Our target was a bacterial ribosomal protein S18-alanine N-acetyltransferase, with this sequence: MLATLRFVPLDKTHIPRILEIEHVTHSAPWSQKSFENELEHKYGVFLVGLVDGDVGAYGGVWILVDEAHVTNVVVCEHLRNQGIGRKLMIELLTRAREKGAVCATLEVRASNVGAIHLYETLGFVQSTVRNKYYPDNQEDAVVMMLNDLLSWKPGV

We started from this nanobody, numbered sequentially along the chain: EVQLVESGGGLVQPGGSLRLSCAASGFTISDYHMSWVRQAPGKGLEWVSYIYYDTGKTNYADSVKGRFTISRDNSKNTLYLQMNSLRAEDTASYYCARALGGGFLYDVWGQGTLVTVSS

Co-folded model of the target and the binder:
């Protein structure tokens, strides 16, 4: 049986399940208040990926001036490696462009070669390194840029 | 409105101590991860310390570990940085910041307080 995938704006009813996923996924999970702030964020887009009606993925982007900053991208562990993360990124970047972003940036753990590869397939390039960026293990962050969102055409 | 205000900076001799305070208003400090970040003259931002909202666990940059202590007083809605055994290289503007987690995304910053360690 094929699962359905829909991306919808974050609403209050998603937050309890998102918090469960956050606490098993991240060493520094976002707080309930942080997600509630995304409900009202003037320059933010926050999407929830519903898989057969259940929260299976979520992520956000902030548009600061004309640059999109990806804030969080999470796919439930049992749903990974099925292209859901790529589809979520495409939705976020498309909506960021509609809100006036002309480029995008993100930070990713240097050790997360799978995510780095995914972002490269979307047209991001590695730009710089922020030393000891992550508080849990002081791992470096790779800063990646999508330099021309206006002409951006995501591949299959 | 949401605000962070640092205080307690100043001139101190090497080996001395200072305690920085960061008063939060417009939000509850224990609802968010909080961080201290510093900027030495002419240099970039350097993370100093982090306190997790949910567990109260603390982490420190290697350059300050064993000398600095982050803490919070939830009844006063205030974050602290106790700095001991200060060195010339600790000279910087110190900022407190409210973090979202998952990395060093800070949505609220204080104005900073200058610490000068003079030999």
């Amino acid at each position: 049986m094929l699962a359905t995938l829909r991306f919808v704006p974050l609403d209050k009813t998603h937050i309890p399940r998102i918090l469960e996923i956050e606490h098993v996924t991240h060493s520094a999970p976002w707080s309930q208040k942080s997600f509630e702030n995304e409900l009202e964020h003037k320059y933010g887009v926050f999407l929830v990926g519903l898989v057969d009606g259940d929260v299976g993925a979520y992520g956000g982007v902030w548009i600061l001036v004309d640059e999109a900053h990806v804030t969080n991208v999470v796919v439930c562990e049992h749903l990974r490696n099925q292209g859901i993360g790529r589809k979520l990124m495409i939705e976020l970047l498309t909506r960021a462009r509609e809100k006036g972003a002309v480029c995008a940036t993100l930070e990713v753990r240097a050790s997360n070669v799978g995510a780095i590869h995914l972002y490269e397939t979307l047209g991001f390039v590695q730009s710089t390194v922020r030393n000891k960026y992550y508080p849990d293990n002081q791992e470096d962050a790779v800063v990646m840029m999508l330099n021309d969102l206006l002409s951006w055409k995501p591949g299959v | 409105e949401v605000q962070l205000v640092e205080s307690g900076g100043g001139l101190v001799q090497p080996g001395g101590s200072l305690r920085l305070s960061c008063a939060a208003s417009g939000f509850t400090i224990s609802d968010y991860h909080m961080s201290w970040v510093r900027q030495a003259p002419g240099k970039g931002l350097e993370w100093v310390s982090y306190i997790y909202y949910d567990t109260g666990k603390t982490n420190y940059a290697d350059s300050v570990k064993g000398r600095f202590t982050i803490s919070r007083d939830n009844s006063k809605n205030t974050l602290y940085l106790q700095m001991n055994s200060l060195r010339a290289e600790d000279t910087a503007s110190y900022y407190c910041a409210r973090a979202l987690g998952g990395g060093f995304l800070y949505d609220v910053w204080g104005q900073g307080t200058l610490v000068t360690v003079s030999s």

All the structures and effects here are model predictions, and none has been tested experimentally.

Predicted binding after the nanobody replacements Ser30 to Gly, His33 to Tyr, Tyr53 to Asp and Gly103 to Tyr was reduced. In CDR1, His33 had rested against target Ala28 and hydrogen-bonded to the backbone of Pro29, a bond that a longer tyrosine might not reproduce. The mutant had no reliable docking position, and we kept the parent sequence.

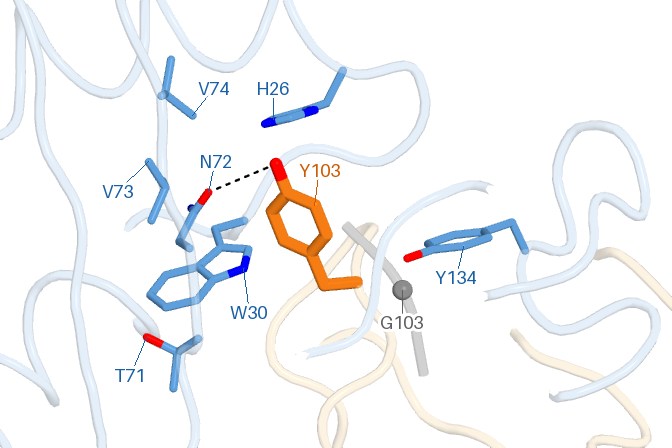
Gly103 to Tyr, old side chain gray and new orange, with target residues including Trp30, Thr71 and Tyr134 in blue. In every panel, a dashed line is a polar contact in that particular model; some don't hold up in repeat predictions, and the text doesn't count them.

With Gly103 to Ile and Phe104 to Ile in place, predicted binding fell. In CDR3, Phe104 had lain against target Tyr133, Tyr134 and Pro135, its backbone hydrogen-bonded to Tyr133. Two adjacent branched side chains may have restricted this loop, which the model could no longer place reliably.

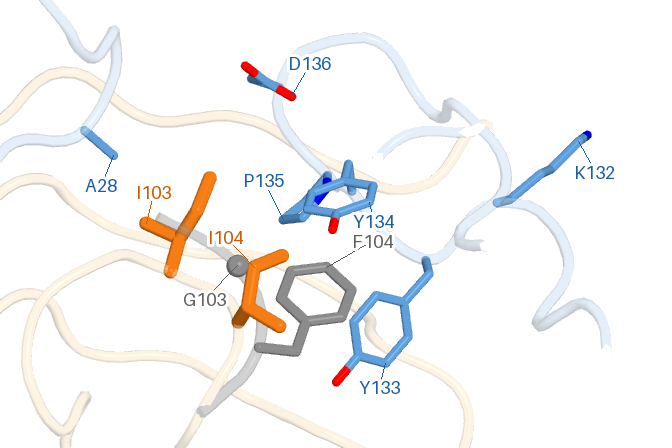
Gly103 to Ile and Phe104 to Ile, with target Tyr133, Tyr134 and Pro135.

The sequence containing Asp31 to Pro and Phe104 to Arg was predicted to bind more loosely. Asp31 had touched target Lys33 and made a backbone hydrogen bond to Ser31. Proline constrains the backbone and arginine adds positive charge, and either could have unsettled the complex.

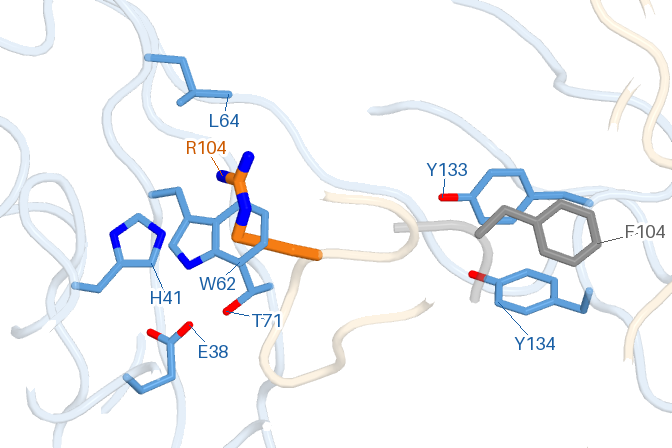
Phe104 to Arg, overlaid on the parent pose, with target Glu38, Trp62 and Tyr133.

Modelled binding after Asp31 to Glu, His33 to Tyr, Asp54 to Gln and Phe104 to Tyr was reduced. Asp54 had only grazed target His23 and Pro29, and the replacements at 31 and 104 were conservative. That left some suspicion on losing His33 and its hydrogen bond.

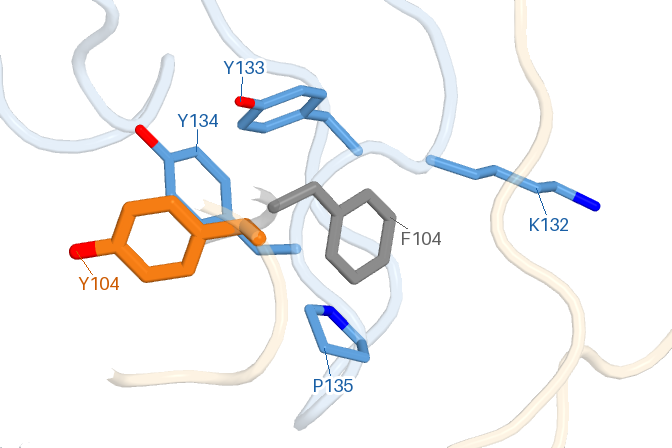
Phe104 to Tyr, with target Lys132, Tyr133, Tyr134 and Pro135.

With His33 to Asn and Tyr50 to Phe, expected binding fell. Phenylalanine kept the ring that had met target Pro135 from CDR2, but the shorter asparagine perhaps could not both cover Ala28 and reach the Pro29 backbone. No dependable arrangement emerged.

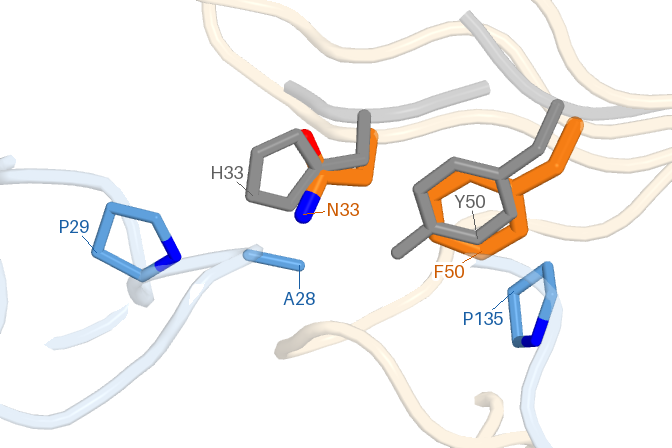
His33 to Asn and Tyr50 to Phe, with target Ala28, Pro29 and Pro135.

The mutant containing Tyr50 to Phe and Gly102 to Phe was predicted to bind more tightly. Gly102 had offered a backbone hydrogen bond to target Ala28. Phe102 instead nestled against Ser27, Ala28, Tyr134, Pro135 and Asp136, bridging two target loops, while Phe50 touched Ala28 as well as Pro135.

There were costs: the nanobody's Gly101 lost its hydrogen bond to target Trp30, and Phe104 let go of Tyr134 and Pro135. Burying the new ring plausibly outweighed them, although neither replacement was tried alone. This became the parent sequence.

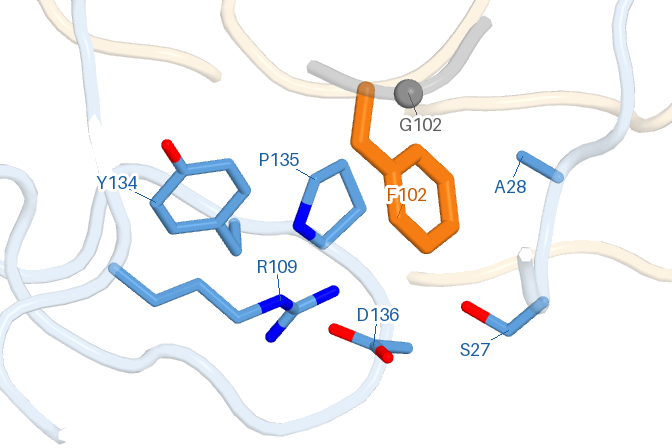
Gly102 to Phe, with target Ser27, Ala28, Tyr134, Pro135 and Asp136.

Computed binding after Tyr32 to Phe, Gly101 to Ala, Phe102 to Gly and Phe104 to Leu was greatly reduced. This removed both the bridging ring and the Tyr32 hydroxyl, the likely source of a hydrogen bond to target Asn37. The model found no convincing fit.

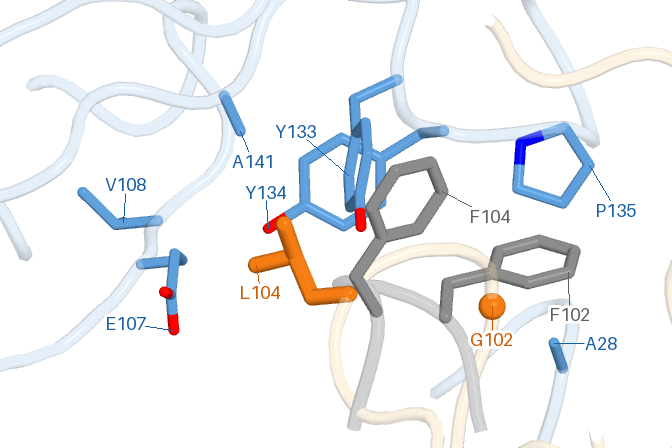
Phe102 to Gly and Phe104 to Leu, with target Ala28, Tyr133, Tyr134 and Pro135.

With Tyr53 to Met, Asn59 to Lys, Leu100 to Tyr and Phe102 to Tyr, predicted binding fell sharply. The original residues had met target Ser31, Pro135, the patch around Trp30 and the two bridged loops, respectively. With so much disturbed, the contacts could not identify a cause.

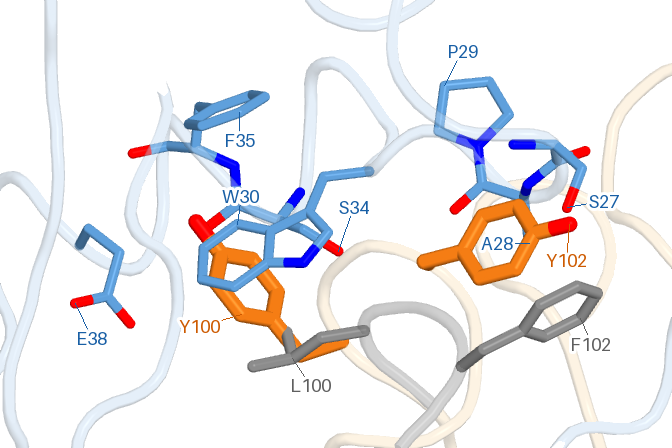
Leu100 to Tyr and Phe102 to Tyr, overlaid on the parent pose, with target Ala28, Trp30 and Glu38.

The sequence carrying Tyr32 to Trp, Asp54 to Ser, Leu100 to Phe and Asp107 to Glu bound far more loosely in the model. Leu100 had sat against target Trp30, Ser34 and Trp62, and Asp107 against Trp62. Tryptophan at 32 may have fitted poorly between target Lys33 and Asn37, but the mutant's placement was too uncertain to tell.

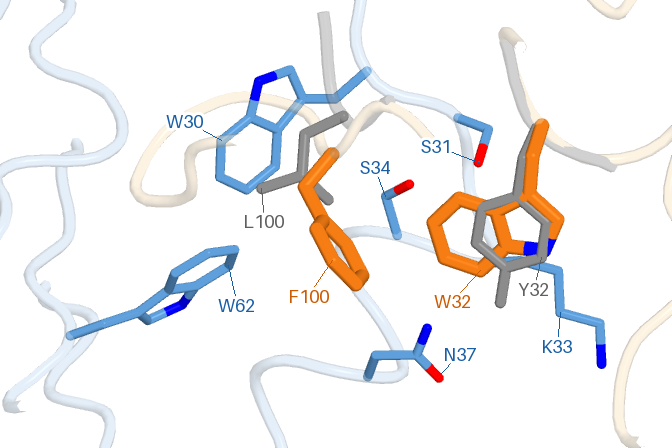
Leu100 to Phe and Tyr32 to Trp, overlaid on the parent pose, with target Trp30, Lys33, Asn37 and Trp62.

Expected binding after His33 to Leu, Asp54 to Glu, Gly103 to His and Asp107 to Ser was much reduced. Leucine's side chain could not hydrogen-bond to target Pro29. Gly103 had bonded through its backbone to target Tyr133, and a side chain there may have distorted the turn.

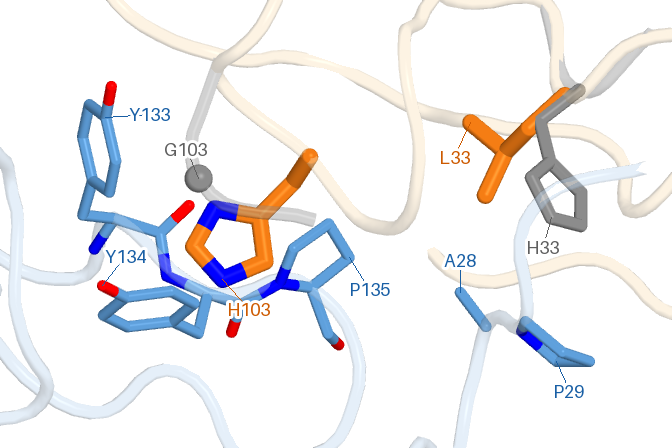
Gly103 to His and His33 to Leu, overlaid on the parent pose, with target Ala28, Pro29 and Tyr133.

With Tyr52 to Phe, Gly101 to Asn, Phe102 to Pro and Gly103 to Ser, modelled binding fell steeply. Tyr52 kept a ring for target Ala28, but CDR3 lost two flexible glycines and its bridging phenylalanine. A reshaped loop could explain why no clear docking position remained.

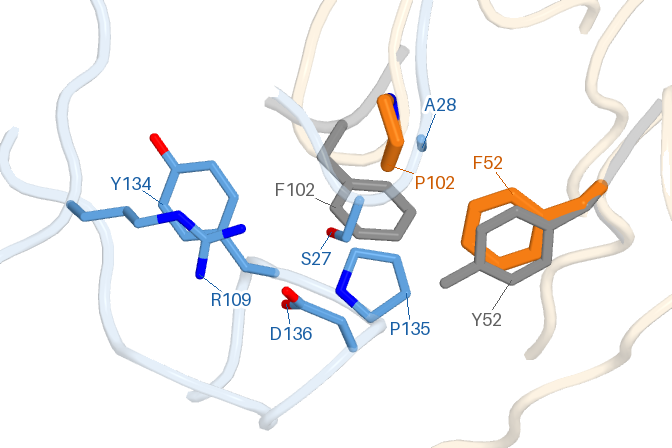
Phe102 to Pro and Tyr52 to Phe, overlaid on the parent pose, with target Ala28, Tyr134 and Pro135.

The mutant containing Tyr32 to Lys and Phe102 to Val was predicted to bind far more loosely. Lysine put a positive charge where tyrosine had met target Lys33, and valine was probably too short to span from Ala28 to Tyr134. We stayed with the parent sequence.

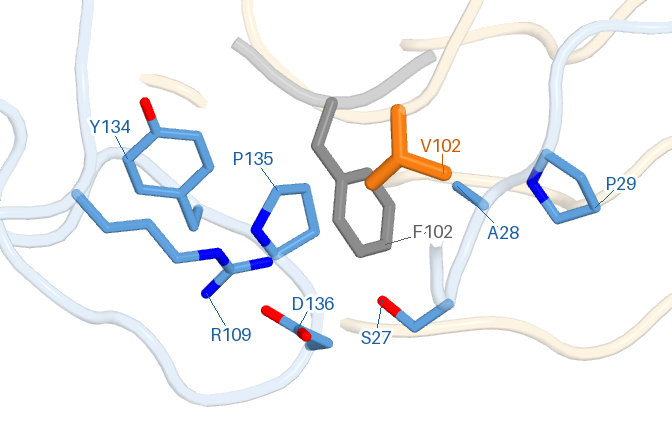
Phe102 to Val, overlaid on the parent pose, with target Ala28, Tyr134 and Pro135.

Predicted binding after Phe50 to Tyr, Leu100 to Tyr, Phe104 to Glu and Tyr106 to Trp was greatly improved. Tyr100 kept leucine's contacts with target Trp30, Ser34 and Trp62 and added a hydrogen bond to Glu38, so its ring and hydroxyl both found partners. Glu104 held on to target Tyr133 and formed a salt bridge with Arg130, despite the like charge of nearby Glu107.

Tyr50 touched the same residues as Phe50, and position 106 made no lasting contact before or after. Framework Trp47 gained hydrogen bonds to the backbone of target Lys132 and Tyr133, and Tyr52 reached target Ser27, which Phe102 released; Asp107 left target Trp62. The new polar pairings seemed the likeliest explanation, though Tyr100 had also appeared in a much poorer mutant. All four replacements entered the parent sequence.

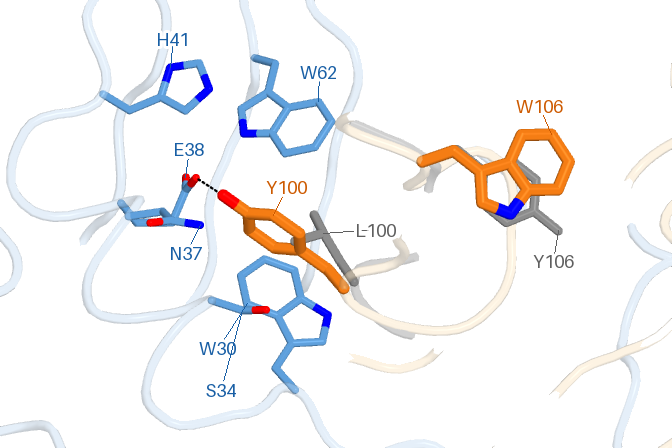
Leu100 to Tyr and Tyr106 to Trp, with target Trp30, Ser34, Glu38 and Trp62.

With Arg98 to Ile and Gly103 to Leu, computed binding fell sharply. These residues had only brushed target Asn37 and Tyr133, respectively, so lost contacts explained little. Both may have supported the shape of CDR3.

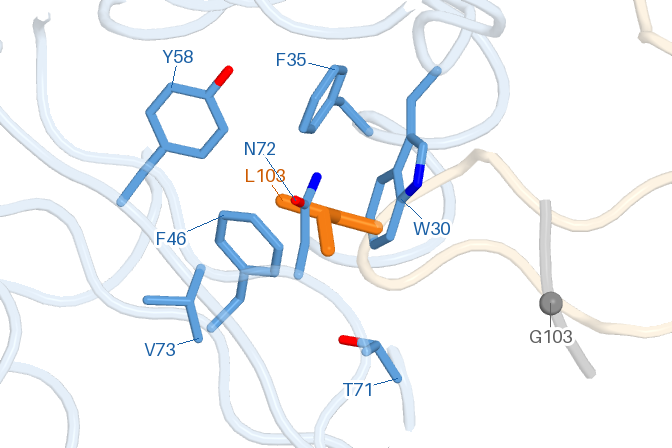
Gly103 to Leu, overlaid on the parent pose, with target Trp30, Phe35 and Thr71.

The sequence containing Ile29 to Val, His33 to Phe, Tyr53 to Glu and Gly103 to Tyr was expected to bind far more loosely. In this parent, Tyr53 hydrogen-bonded to target His23 and leaned on Trp30 and Ser31. Glutamate lacked that ring, and the His33 side-chain bond and the flexibility of Gly103 were given up too.

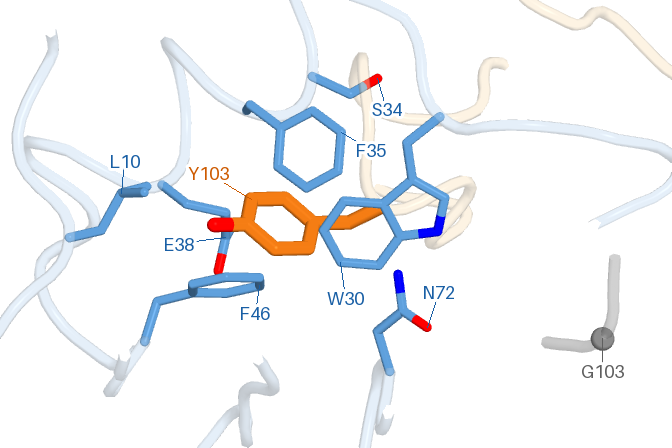
Gly103 to Tyr, overlaid on the parent pose, with target Trp30, Phe35 and Glu38.

Modelled binding after Tyr32 to Ile, Tyr53 to Phe, Phe102 to Trp and Gly103 to Ala was greatly reduced. The hydroxyls facing target Asn37 and His23 disappeared, and the added bulk at 102 and 103 may have crowded the loop against target Tyr133 and Tyr134.

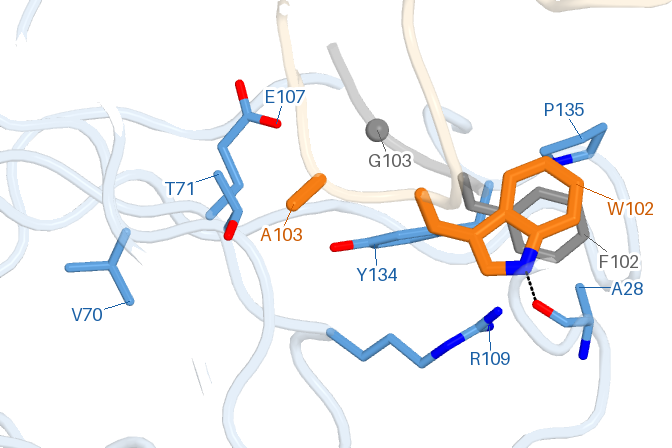
Phe102 to Trp and Gly103 to Ala, with target Ala28, Tyr134 and Pro135.

With His33 to Met and Tyr53 to Phe, predicted binding fell steeply. Both side chains could still pack, but neither could supply the former hydrogen bonds to target Pro29 and His23. Nonpolar bulk alone was apparently insufficient.

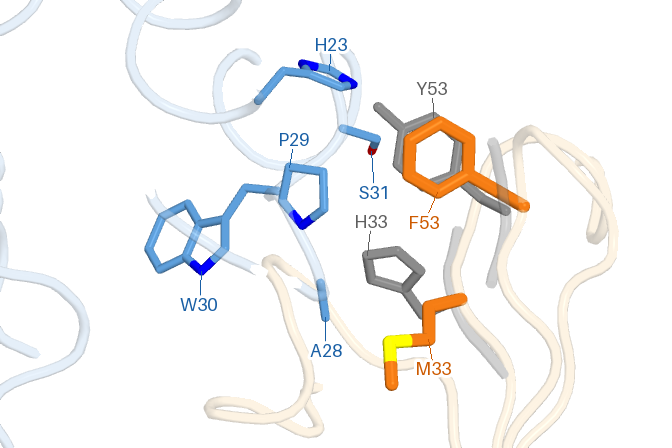
Tyr53 to Phe and His33 to Met, overlaid on the parent pose, with target His23, Pro29 and Trp30.

The mutant carrying His33 to Pro and Tyr100 to Gly was predicted to bind far more loosely. It surrendered the histidine's bond to target Pro29 and the entire side chain that had reached Trp30, Glu38 and Trp62, probably removing two anchors at once.

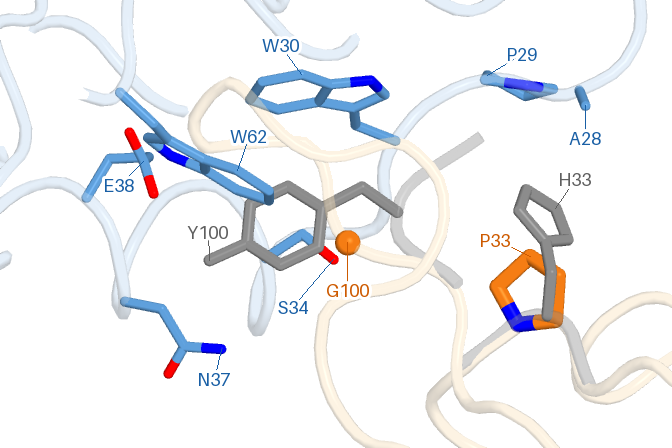
Tyr100 to Gly and His33 to Pro, overlaid on the parent pose, with target Pro29, Trp30, Glu38 and Trp62.

Our best design therefore differed from the start by Leu100 to Tyr, Gly102 to Phe, Phe104 to Glu and Tyr106 to Trp. It had a confidently modelled interface and much better predicted binding, with this sequence: EVQLVESGGGLVQPGGSLRLSCAASGFTISDYHMSWVRQAPGKGLEWVSYIYYDTGKTNYADSVKGRFTISRDNSKNTLYLQMNSLRAEDTASYYCARAYGFGELWDVWGQGTLVTVSS

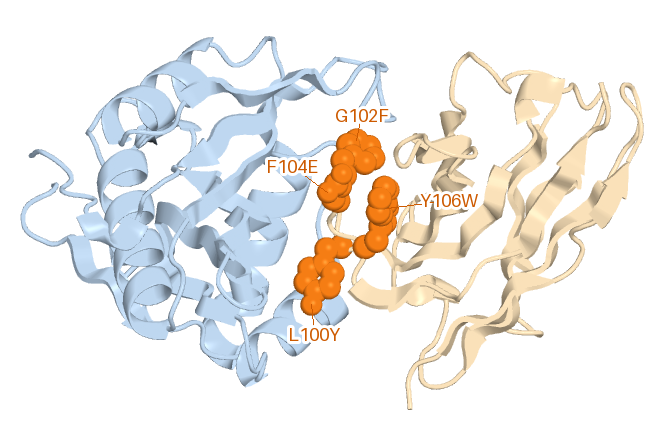
The whole final complex, target pale blue and nanobody pale orange, with side chains that differ from the start as orange spheres.

So what did this target want? The predictions favored a CDR3 with tyrosine at 100 to pack against target Trp30 and Trp62 and bond to Glu38, phenylalanine at 102 to bridge Ala28 and Tyr134, and glutamate at 104 to pair with Arg130. They also favored keeping the nanobody's hydrogen-bonding rings: Tyr32 for target Asn37, His33 for Pro29 and Tyr53 for His23. Framework Trp47, Tyr60 and Asp62, never varied, held the target loop from Lys132 to Gln138.

The predictions argued against stripping those rings of their polar groups, exchanging Phe102 for something smaller or larger, or adding any side chain at Gly103. Because every mutant combined replacements, these preferences remained inferences about each position.